# Fitting a helical minibinder to a Bosea HTH domain protein

This site poses a problem of mixed chemistry. Its helices expose leucines, valines and phenylalanines that call for nonpolar cover, yet glutamines and charged side chains lie close by, and these are costly to strip of water unless they find partners. The target is a DNA binding HTH domain-containing protein from Bosea sp. BIWAKO-01, and the binder has 77 residues.

Target sequence: MQLLDAVRSVVDQFVGLPIAFVERQLILATLRETGGNRIHAASLLGISIRTLRNKITLYAADGHDIPEPAHPAAQ

Starting binder: SKEEQVREFERRLKEALRRAGLDGDPRFRVGVSLLVAVAEEKAESMSEEELAASLRQMLRSTRRLVRLIAERRRAAS

Folding the sequences together gives this model.
Amino acid sequence: MQLLDAVRSVVDQFVGLPIAFVERQLILATLRETGGNRIHAASLLGISIRTLRNKITLYAADGHDIPEPAHPAAQ
Amino acid sequence: SKEEQVREFERRLKEALRRAGLDGDPRFRVGVSLLVAVAEEKAESMSEEELAASLRQMLRSTRRLVRLIAERRRAAS
Repeated sequence: MQLLDAVRSVVDQFVGLPIAFVERQLILATLRETGGNRIHAASLLGISIRTLRNKITLYAADGHDIPEPAHPAAQ
Repeated sequence: SKEEQVREFERRLKEALRRAGLDGDPRFRVGVSLLVAVAEEKAESMSEEELAASLRQMLRSTRRLVRLIAERRRAAS
């Protein structure tokens, strides 16, 4: 019970934010943490690599900074 | 300034993870990055006073959550 209340308190800070904003921030943060490894990032996010690549393409087109992989072969 | 408030918020979030032994897990580091992004968005729409209150609440809630997670991990080991 105490843990669920603590989770709710943190999640309440997201109420009212556009879902697209939250999604973009989560995806970009995950990509940074994997050193730009799209396959690993997609696994952590629980989405397909195709979905992730499509979203990255849209974010880049909108002018957002996309984390670059340290090892280009992992793209 | 609001920029300084957000930087201090980020520093304190990272410290909370470190003290709880969670800073080595990339999922929690992603969580900190996400919360900082939320704080930056709030700064765009809030006064300095409103932002300070919001960040204090966010930090308090996050510290509690991180502590409870760490306690549960220790109890499960």

All structures and binding effects described here come from prediction, not measurement.

At the outset, the binder's helix 2 lies across target Phe14, Leu17, Phe21 and the helical stretch from Gln25 to Glu33. Its helix 3 follows the target's N-terminal helix from Gln2 to Gln13. Each mutant makes one change to the incumbent, the best binder so far, and is compared with it.

## 1. Ser33Arg

Against the target, Ser33Arg is predicted to perform better than the starting design. The serine, on binder helix 2, only grazes target Ala29 and Arg32. Arginine lies against both and reaches target Glu33, with which it forms a salt bridge. The added packing and charge pairing presumably outweigh having target Arg32, a like charge, nearby. This mutant becomes the incumbent.

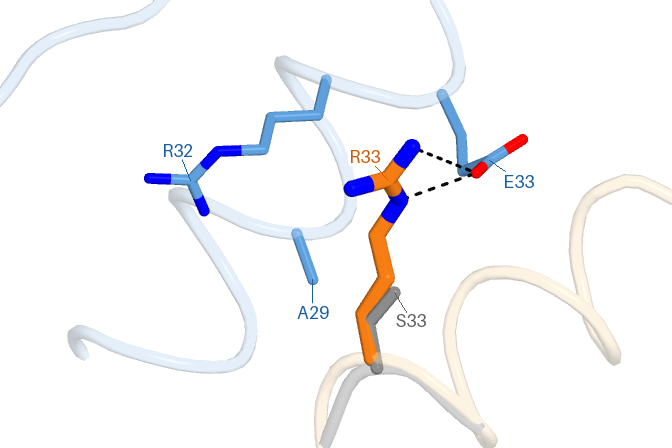
Ser33Arg beside target Ala29, Arg32 and Glu33, with the old side chain gray, the new one orange and target residues blue. These views use one predicted model apiece and draw its polar contacts as dashes; some don't hold up in repeat predictions, and the text doesn't count them.

## 2. Lys42Arg

One would expect Lys42Arg to bind about as tightly as the incumbent. The lysine, on helix 2, hydrogen bonds to the backbone of target Gln13. Arginine keeps that bond and adds one to the side chain, while binder Ser61 loses touch with target Val10. An extra hydrogen bond may be worth little where water competes for it. Lys42 stays.

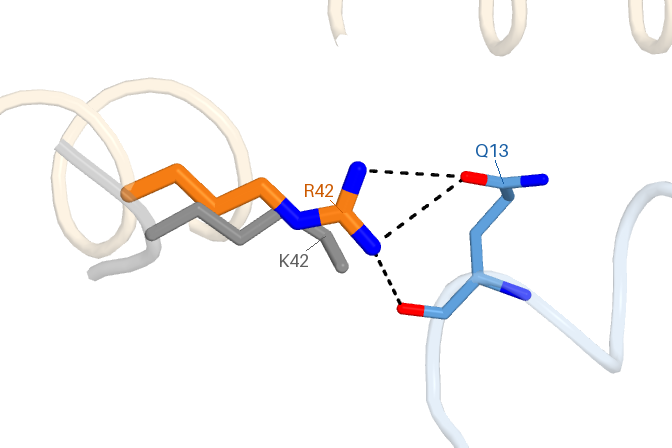
Lys42Arg with target Gln13.

## 3. Val30Ile

For Val30Ile, predicted affinity is essentially unchanged. Valine on helix 2 already nestles against target Ala29, Thr30 and Glu33, and isoleucine meets the same residues. Both are β-branched and nonpolar, and the additional carbon finds no new partner, so the valine is kept.

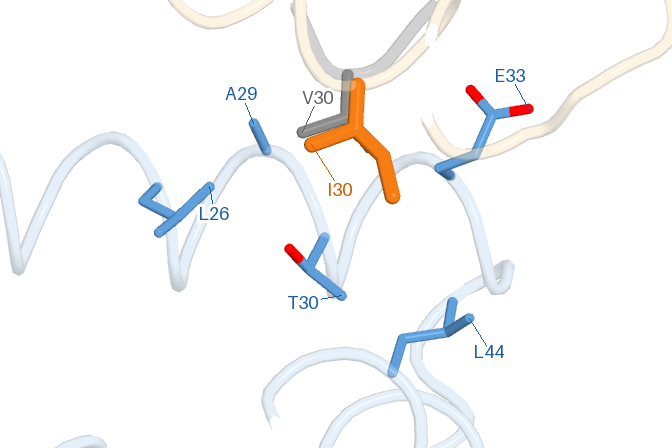
Val30Ile among target Leu26, Ala29, Thr30, Glu33 and Leu44.

## 4. Arg33Gly

Arg33Gly performs far worse than the incumbent in the prediction. The salt bridge and the packing around target Ala29 vanish, leaving only a faint contact with target Arg32. Binder Pro26 now rests on target Glu33, but binder Leu34 and Ser61 lose target Leu26 and Val10, respectively. Glycine probably also loosens helix 2, adding to the cost of the missing side chain. Arg33 remains.

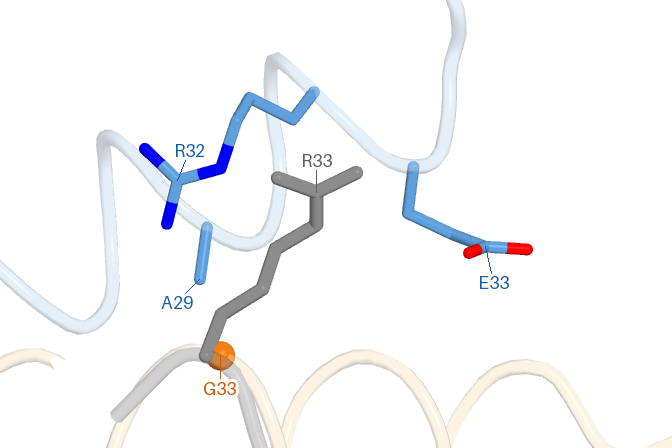
Arg33Gly facing target Ala29, Arg32 and Glu33.

## 5. Glu41Ile

Glu41Ile is expected to bind more weakly than the incumbent. Both side chains lean from helix 2 onto target Phe21, so the more hydrophobic one gains no further partner. Binder Pro26 picks up target Leu44, while the binder's contacts from Leu34 to target Leu26 and from Ser61 to target Val10 lapse. Perhaps β-branching suits this helical position poorly. The change is dropped.

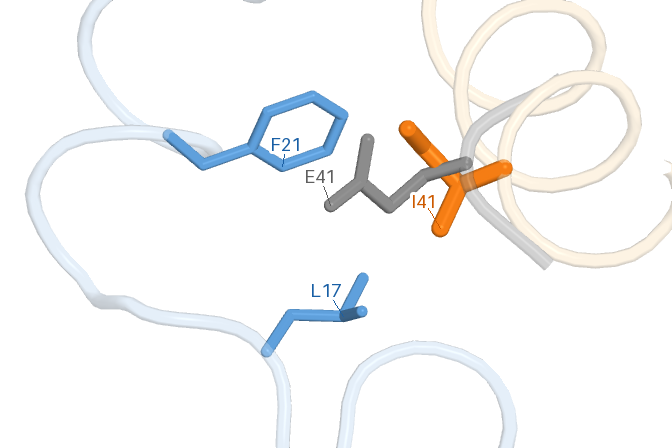
Glu41Ile near target Leu17 and Phe21.

## 6. Glu41Tyr

With Glu41Tyr, computed affinity improves on the incumbent. Where glutamate meets only target Phe21, tyrosine also covers Leu17 and Pro18 in the neighboring loop. Binder Lys42 gains a hydrogen bond to the side chain of target Gln13 as well. A broad aromatic ring seems well matched to this spread of nonpolar surface. The new incumbent carries Arg33 and Tyr41.

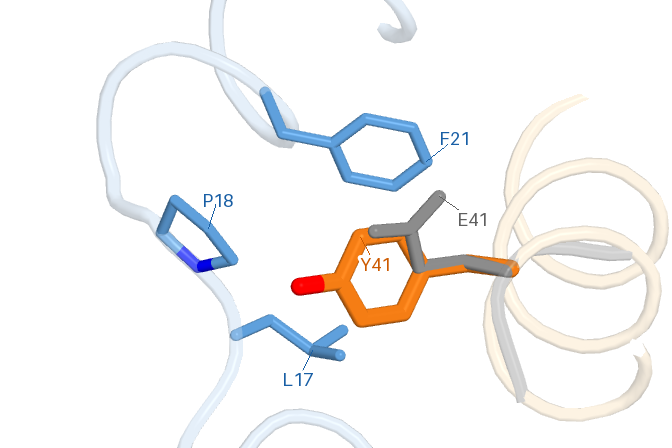
Glu41Tyr against target Leu17, Pro18 and Phe21.

## 7. Arg33Tyr

In the model, Arg33Tyr fares worse against the target than the incumbent. Tyrosine keeps contact with target Ala29 and Arg32, and both touches and hydrogen bonds to target Gln25, but gives up the salt bridge to target Glu33. Binder Pro26 gains a contact there, while binder Val30 loses target Thr30 and binder Lys42 loses its backbone bond to target Gln13. Bulk and a neutral hydrogen bond apparently cannot replace the charge pair, and the arginine is retained.

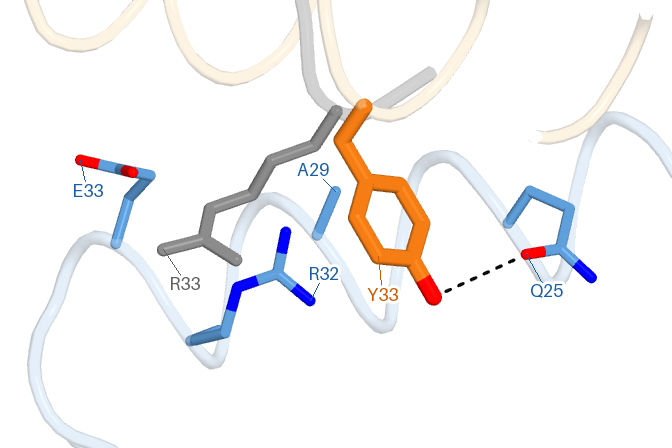
Arg33Tyr with target Gln25, Ala29, Arg32 and Glu33.

## 8. Tyr41Asp

One would expect weaker binding from Tyr41Asp than from the incumbent. Aspartate still touches target Phe21 but falls short of Leu17 and Pro18, and binder Lys42 no longer hydrogen bonds to target Gln13 at all. A short carboxylate offers little to a nonpolar patch, which likely explains the decline. Tyr41 stays.

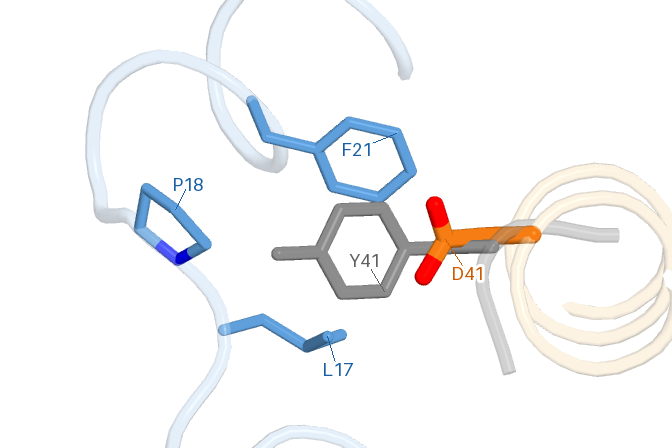
Tyr41Asp beside target Leu17, Pro18 and Phe21.

## 9. Tyr41Leu

Predicted affinity declines with Tyr41Leu. Leucine is nonpolar and comfortable in a helix, yet it reaches only target Phe21, and binder Lys42 loses its bond to the backbone of target Gln13. Hydrophobicity alone is evidently insufficient: of the residues tried here, only tyrosine extends over target Leu17 and Pro18. It keeps its place.

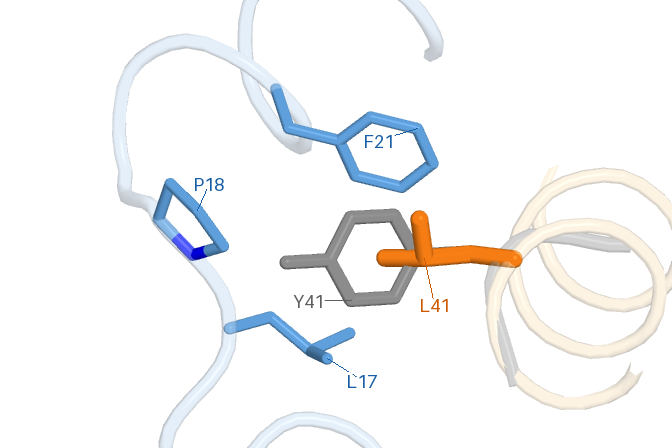
Tyr41Leu with target Leu17, Pro18 and Phe21.

## 10. Met58Ser

Met58Ser is modelled as performing on par with the incumbent. On helix 3, methionine's packing against target Gln13 gives way to a hydrogen bond from serine. Meanwhile binder Lys42 loses its bond to that glutamine's side chain, and binder Ser61 slips off target Val10. The gains and losses appear to cancel, and Met58 is kept.

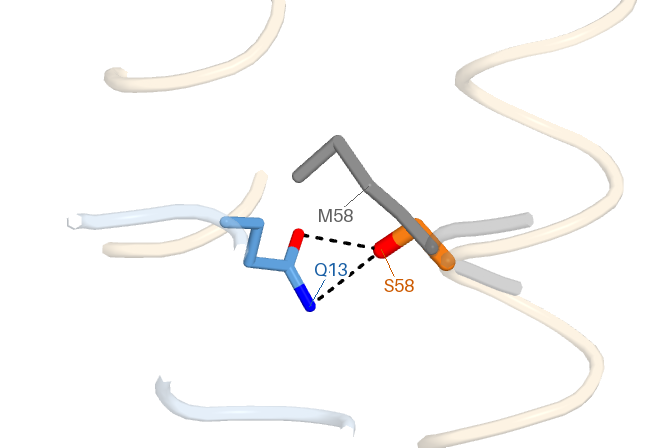
Met58Ser next to target Gln13.

## 11. Ser61Gln

Ser61Gln should, by the prediction, bind just as tightly as the incumbent. The helix 3 serine sits against target Ser9 and Val10. Glutamine keeps the Ser9 contact, leaves Val10 and hydrogen bonds to target Gln13, whose backbone loses its bond from binder Lys42. Binder Arg27 also meets target Leu44. Rearranging the polar partners of Gln13 again seems to buy nothing, so the serine stays.

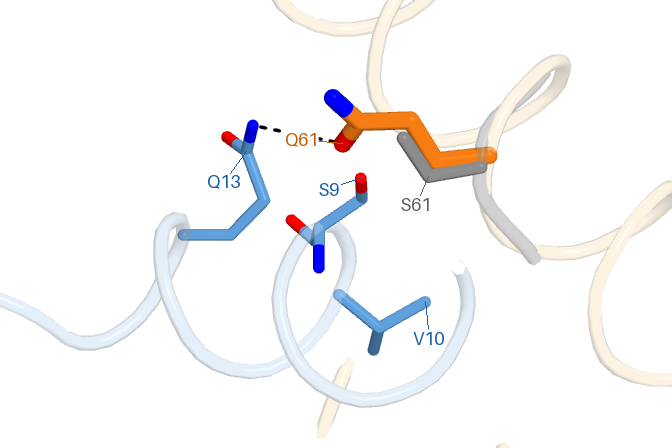
Ser61Gln alongside target Ser9, Val10 and Gln13.

## 12. Ile69Leu

Computed affinity for Ile69Leu shows no real departure from the incumbent. Isoleucine, late in helix 3, just brushes target Leu3, whereas leucine settles against it, and binder Arg27 gains contact with target Leu44. Binder Leu68 and Arg72 already attend to Leu3, so further cover may be redundant. The change is not carried forward.

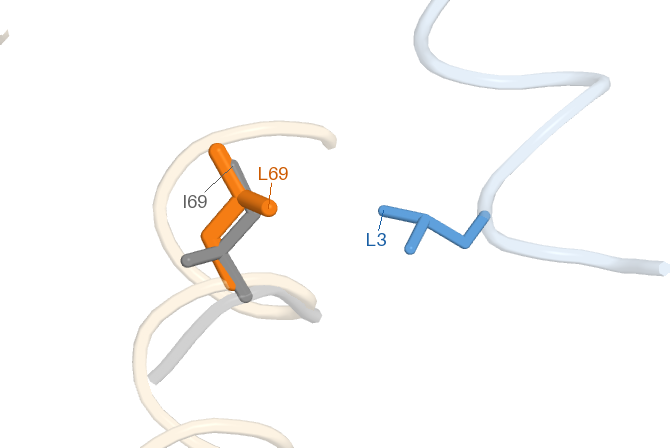
Ile69Leu near target Leu3.

## 13. Arg33Glu

Against the target, Arg33Glu is predicted to match the incumbent. The binder's new glutamate still lies on target Ala29, but it forms a salt bridge with target Arg32 and has target Glu33 as its like-charged neighbor, mirroring the arginine's arrangement. Binder Pro26 gains target Glu33, and binder Val30 loses target Thr30. Because the target offers both charges side by side, a long side chain of either sign can apparently find a partner. With nothing gained, Arg33 remains.

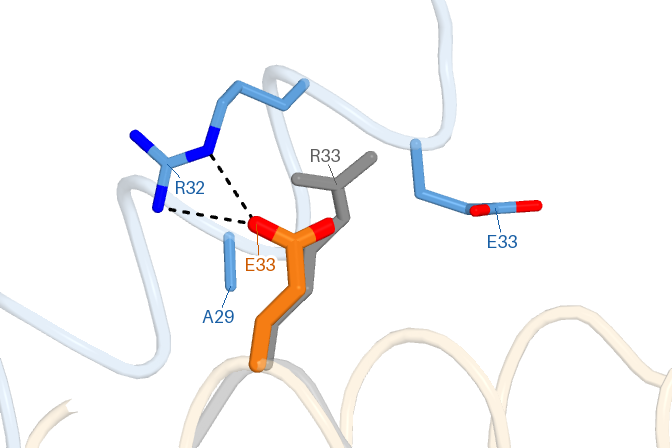
Arg33Glu facing target Ala29, Arg32 and Glu33.

## 14. Ile69Thr

One would expect Ile69Thr to hold the target about as well as the incumbent does. Threonine, like isoleucine, hardly reaches target Leu3. Elsewhere in the binder, Arg27 meets target Leu44, Arg33 packs less closely against target Glu33, and Lys42 loses its side-chain bond to target Gln13. Tolerance of both leucine and a small polar residue suggests that position 69 is peripheral. Ile69 is kept.

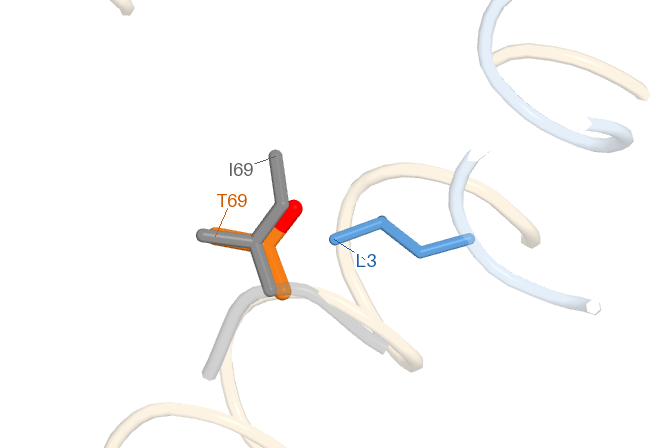
Ile69Thr near target Leu3.

## 15. Leu68Ile

Predicted affinity holds level with Leu68Ile. Either isomer on helix 3 rests against target Gln2 and Leu3, although with isoleucine binder Lys42 loses its bond to the side chain of target Gln13. This end of the target helix seems indifferent to where the side chain branches. Leu68 stays.

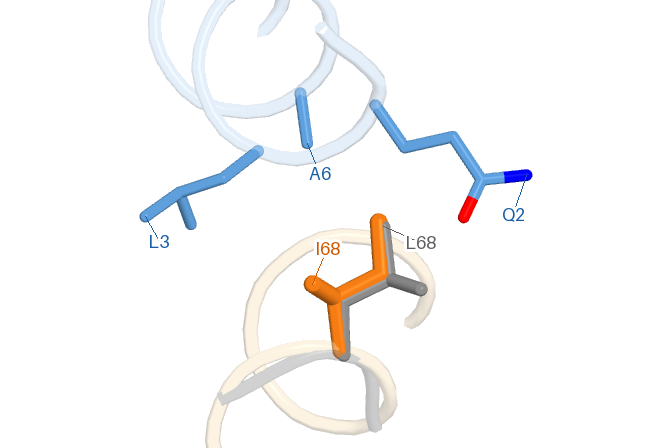
Leu68Ile with target Gln2, Leu3 and Ala6.

## 16. Arg33Val

Arg33Val is computed to perform worse than the incumbent. Valine touches target Ala29 but reaches neither target Arg32 nor target Glu33. Binder Pro26 gains contact with that glutamate, while binder Val30 and Leu34 lose target Thr30 and Leu26, respectively. The uncharged residues tried at this position all trail arginine, which points to the salt bridge as an important ingredient. The change is discarded.

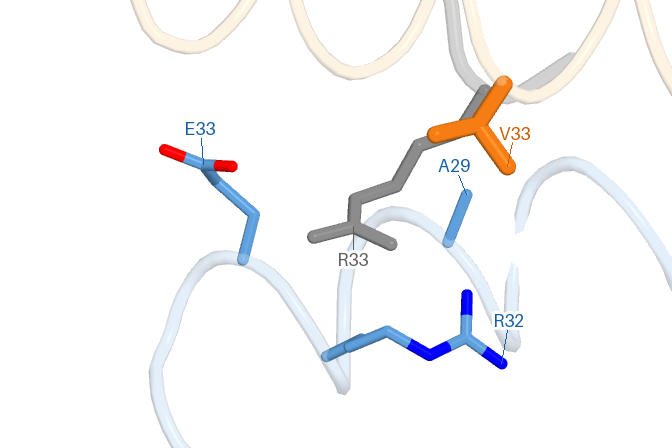
Arg33Val beside target Ala29, Arg32 and Glu33.

## 17. Leu35Met

The expected binding of Leu35Met is about as tight as the incumbent's. Leucine on helix 2 abuts target Phe14, and the more flexible methionine does likewise without disturbing other contacts. Exchanging one nonpolar side chain for another of similar size appears to make little difference, and Leu35 is retained.

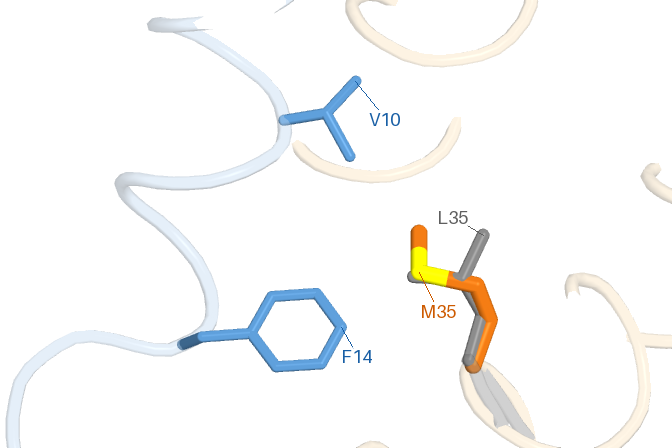
Leu35Met by target Val10 and Phe14.

## 18. Pro26Ile

With Pro26Ile, predicted affinity rises above the incumbent's. Proline, at the start of helix 2, makes only a glancing contact with target Glu33. Isoleucine fits against Glu33, Thr34 and Leu44 of the target, extending the interface at this end. The added nonpolar packing is the likely source of the gain, which comes despite binder Lys42 losing its backbone bond to target Gln13. Ile26 joins Arg33 and Tyr41 in the incumbent.

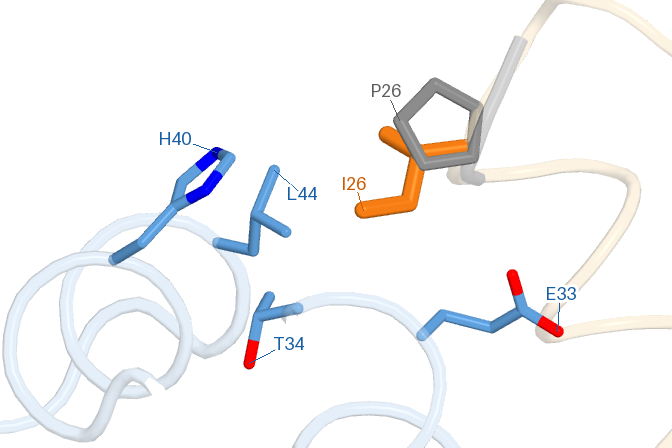
Pro26Ile among target Glu33, Thr34, His40 and Leu44.

## 19. Leu35Val

Leu35Val is predicted to perform on par with the incumbent. The shorter valine withdraws to the edge of contact with target Phe14, and binder Lys42 regains its bond to the backbone of target Gln13. Binder Leu34 and Val38 still cover Phe14, which may be why neither valine nor methionine matters much here. Leu35 stays.

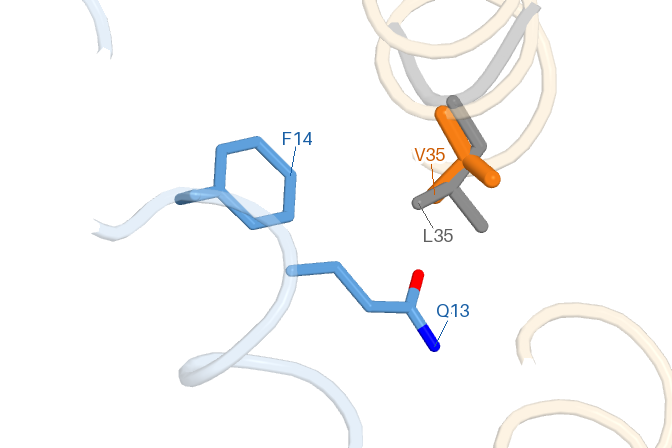
Leu35Val near target Gln13 and Phe14.

## The resulting binder

The best design overall is mutant 18, which carries Pro26Ile + Ser33Arg + Glu41Tyr. It is predicted to bind far better than the starting design, and its interface is modelled with confidence.

Final binder: SKEEQVREFERRLKEALRRAGLDGDIRFRVGVRLLVAVAEYKAESMSEEELAASLRQMLRSTRRLVRLIAERRRAAS

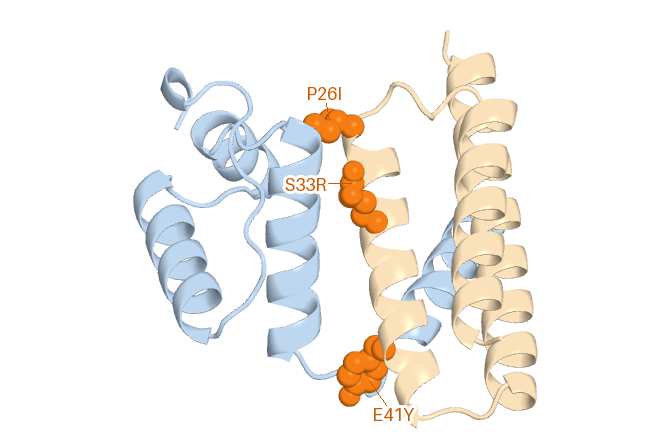
The final complex, with the target pale blue, the binder pale orange and the side chains that differ from the start as orange spheres.

## What this target wants

The predictions favor a nonpolar center with well-matched side chains around it. On binder helix 2, Val30, Leu34, Ala37 and Val38 cover the target surface running from Phe14 and Leu17 to Thr30, while binder Arg29 pairs with target Glu33. On helix 3, Leu65 and Leu68 lie along the target's N-terminal helix. Of these, only positions 30 and 68 are varied, and both accept isoleucine; the roles of the others are inferred from contacts alone.

The predicted gains all come from helix 2 side chains that reach additional target surface. Position 26 favors isoleucine, the only replacement tried, spanning target Glu33, Thr34 and Leu44. Position 33 favors a long, charged residue, arginine or glutamate, that lies on target Ala29 and pairs with target Glu33 or Arg32. Position 41 favors tyrosine, whose ring covers target Leu17, Pro18 and Phe21 together.

The predictions argue against uncharged residues at binder position 33, glycine above all, and against aliphatic or short acidic residues at 41. They offer little reward for rearranging hydrogen bonds to target Gln13 from positions 42, 58 and 61, or for the modest substitutions tried at 35 and 69.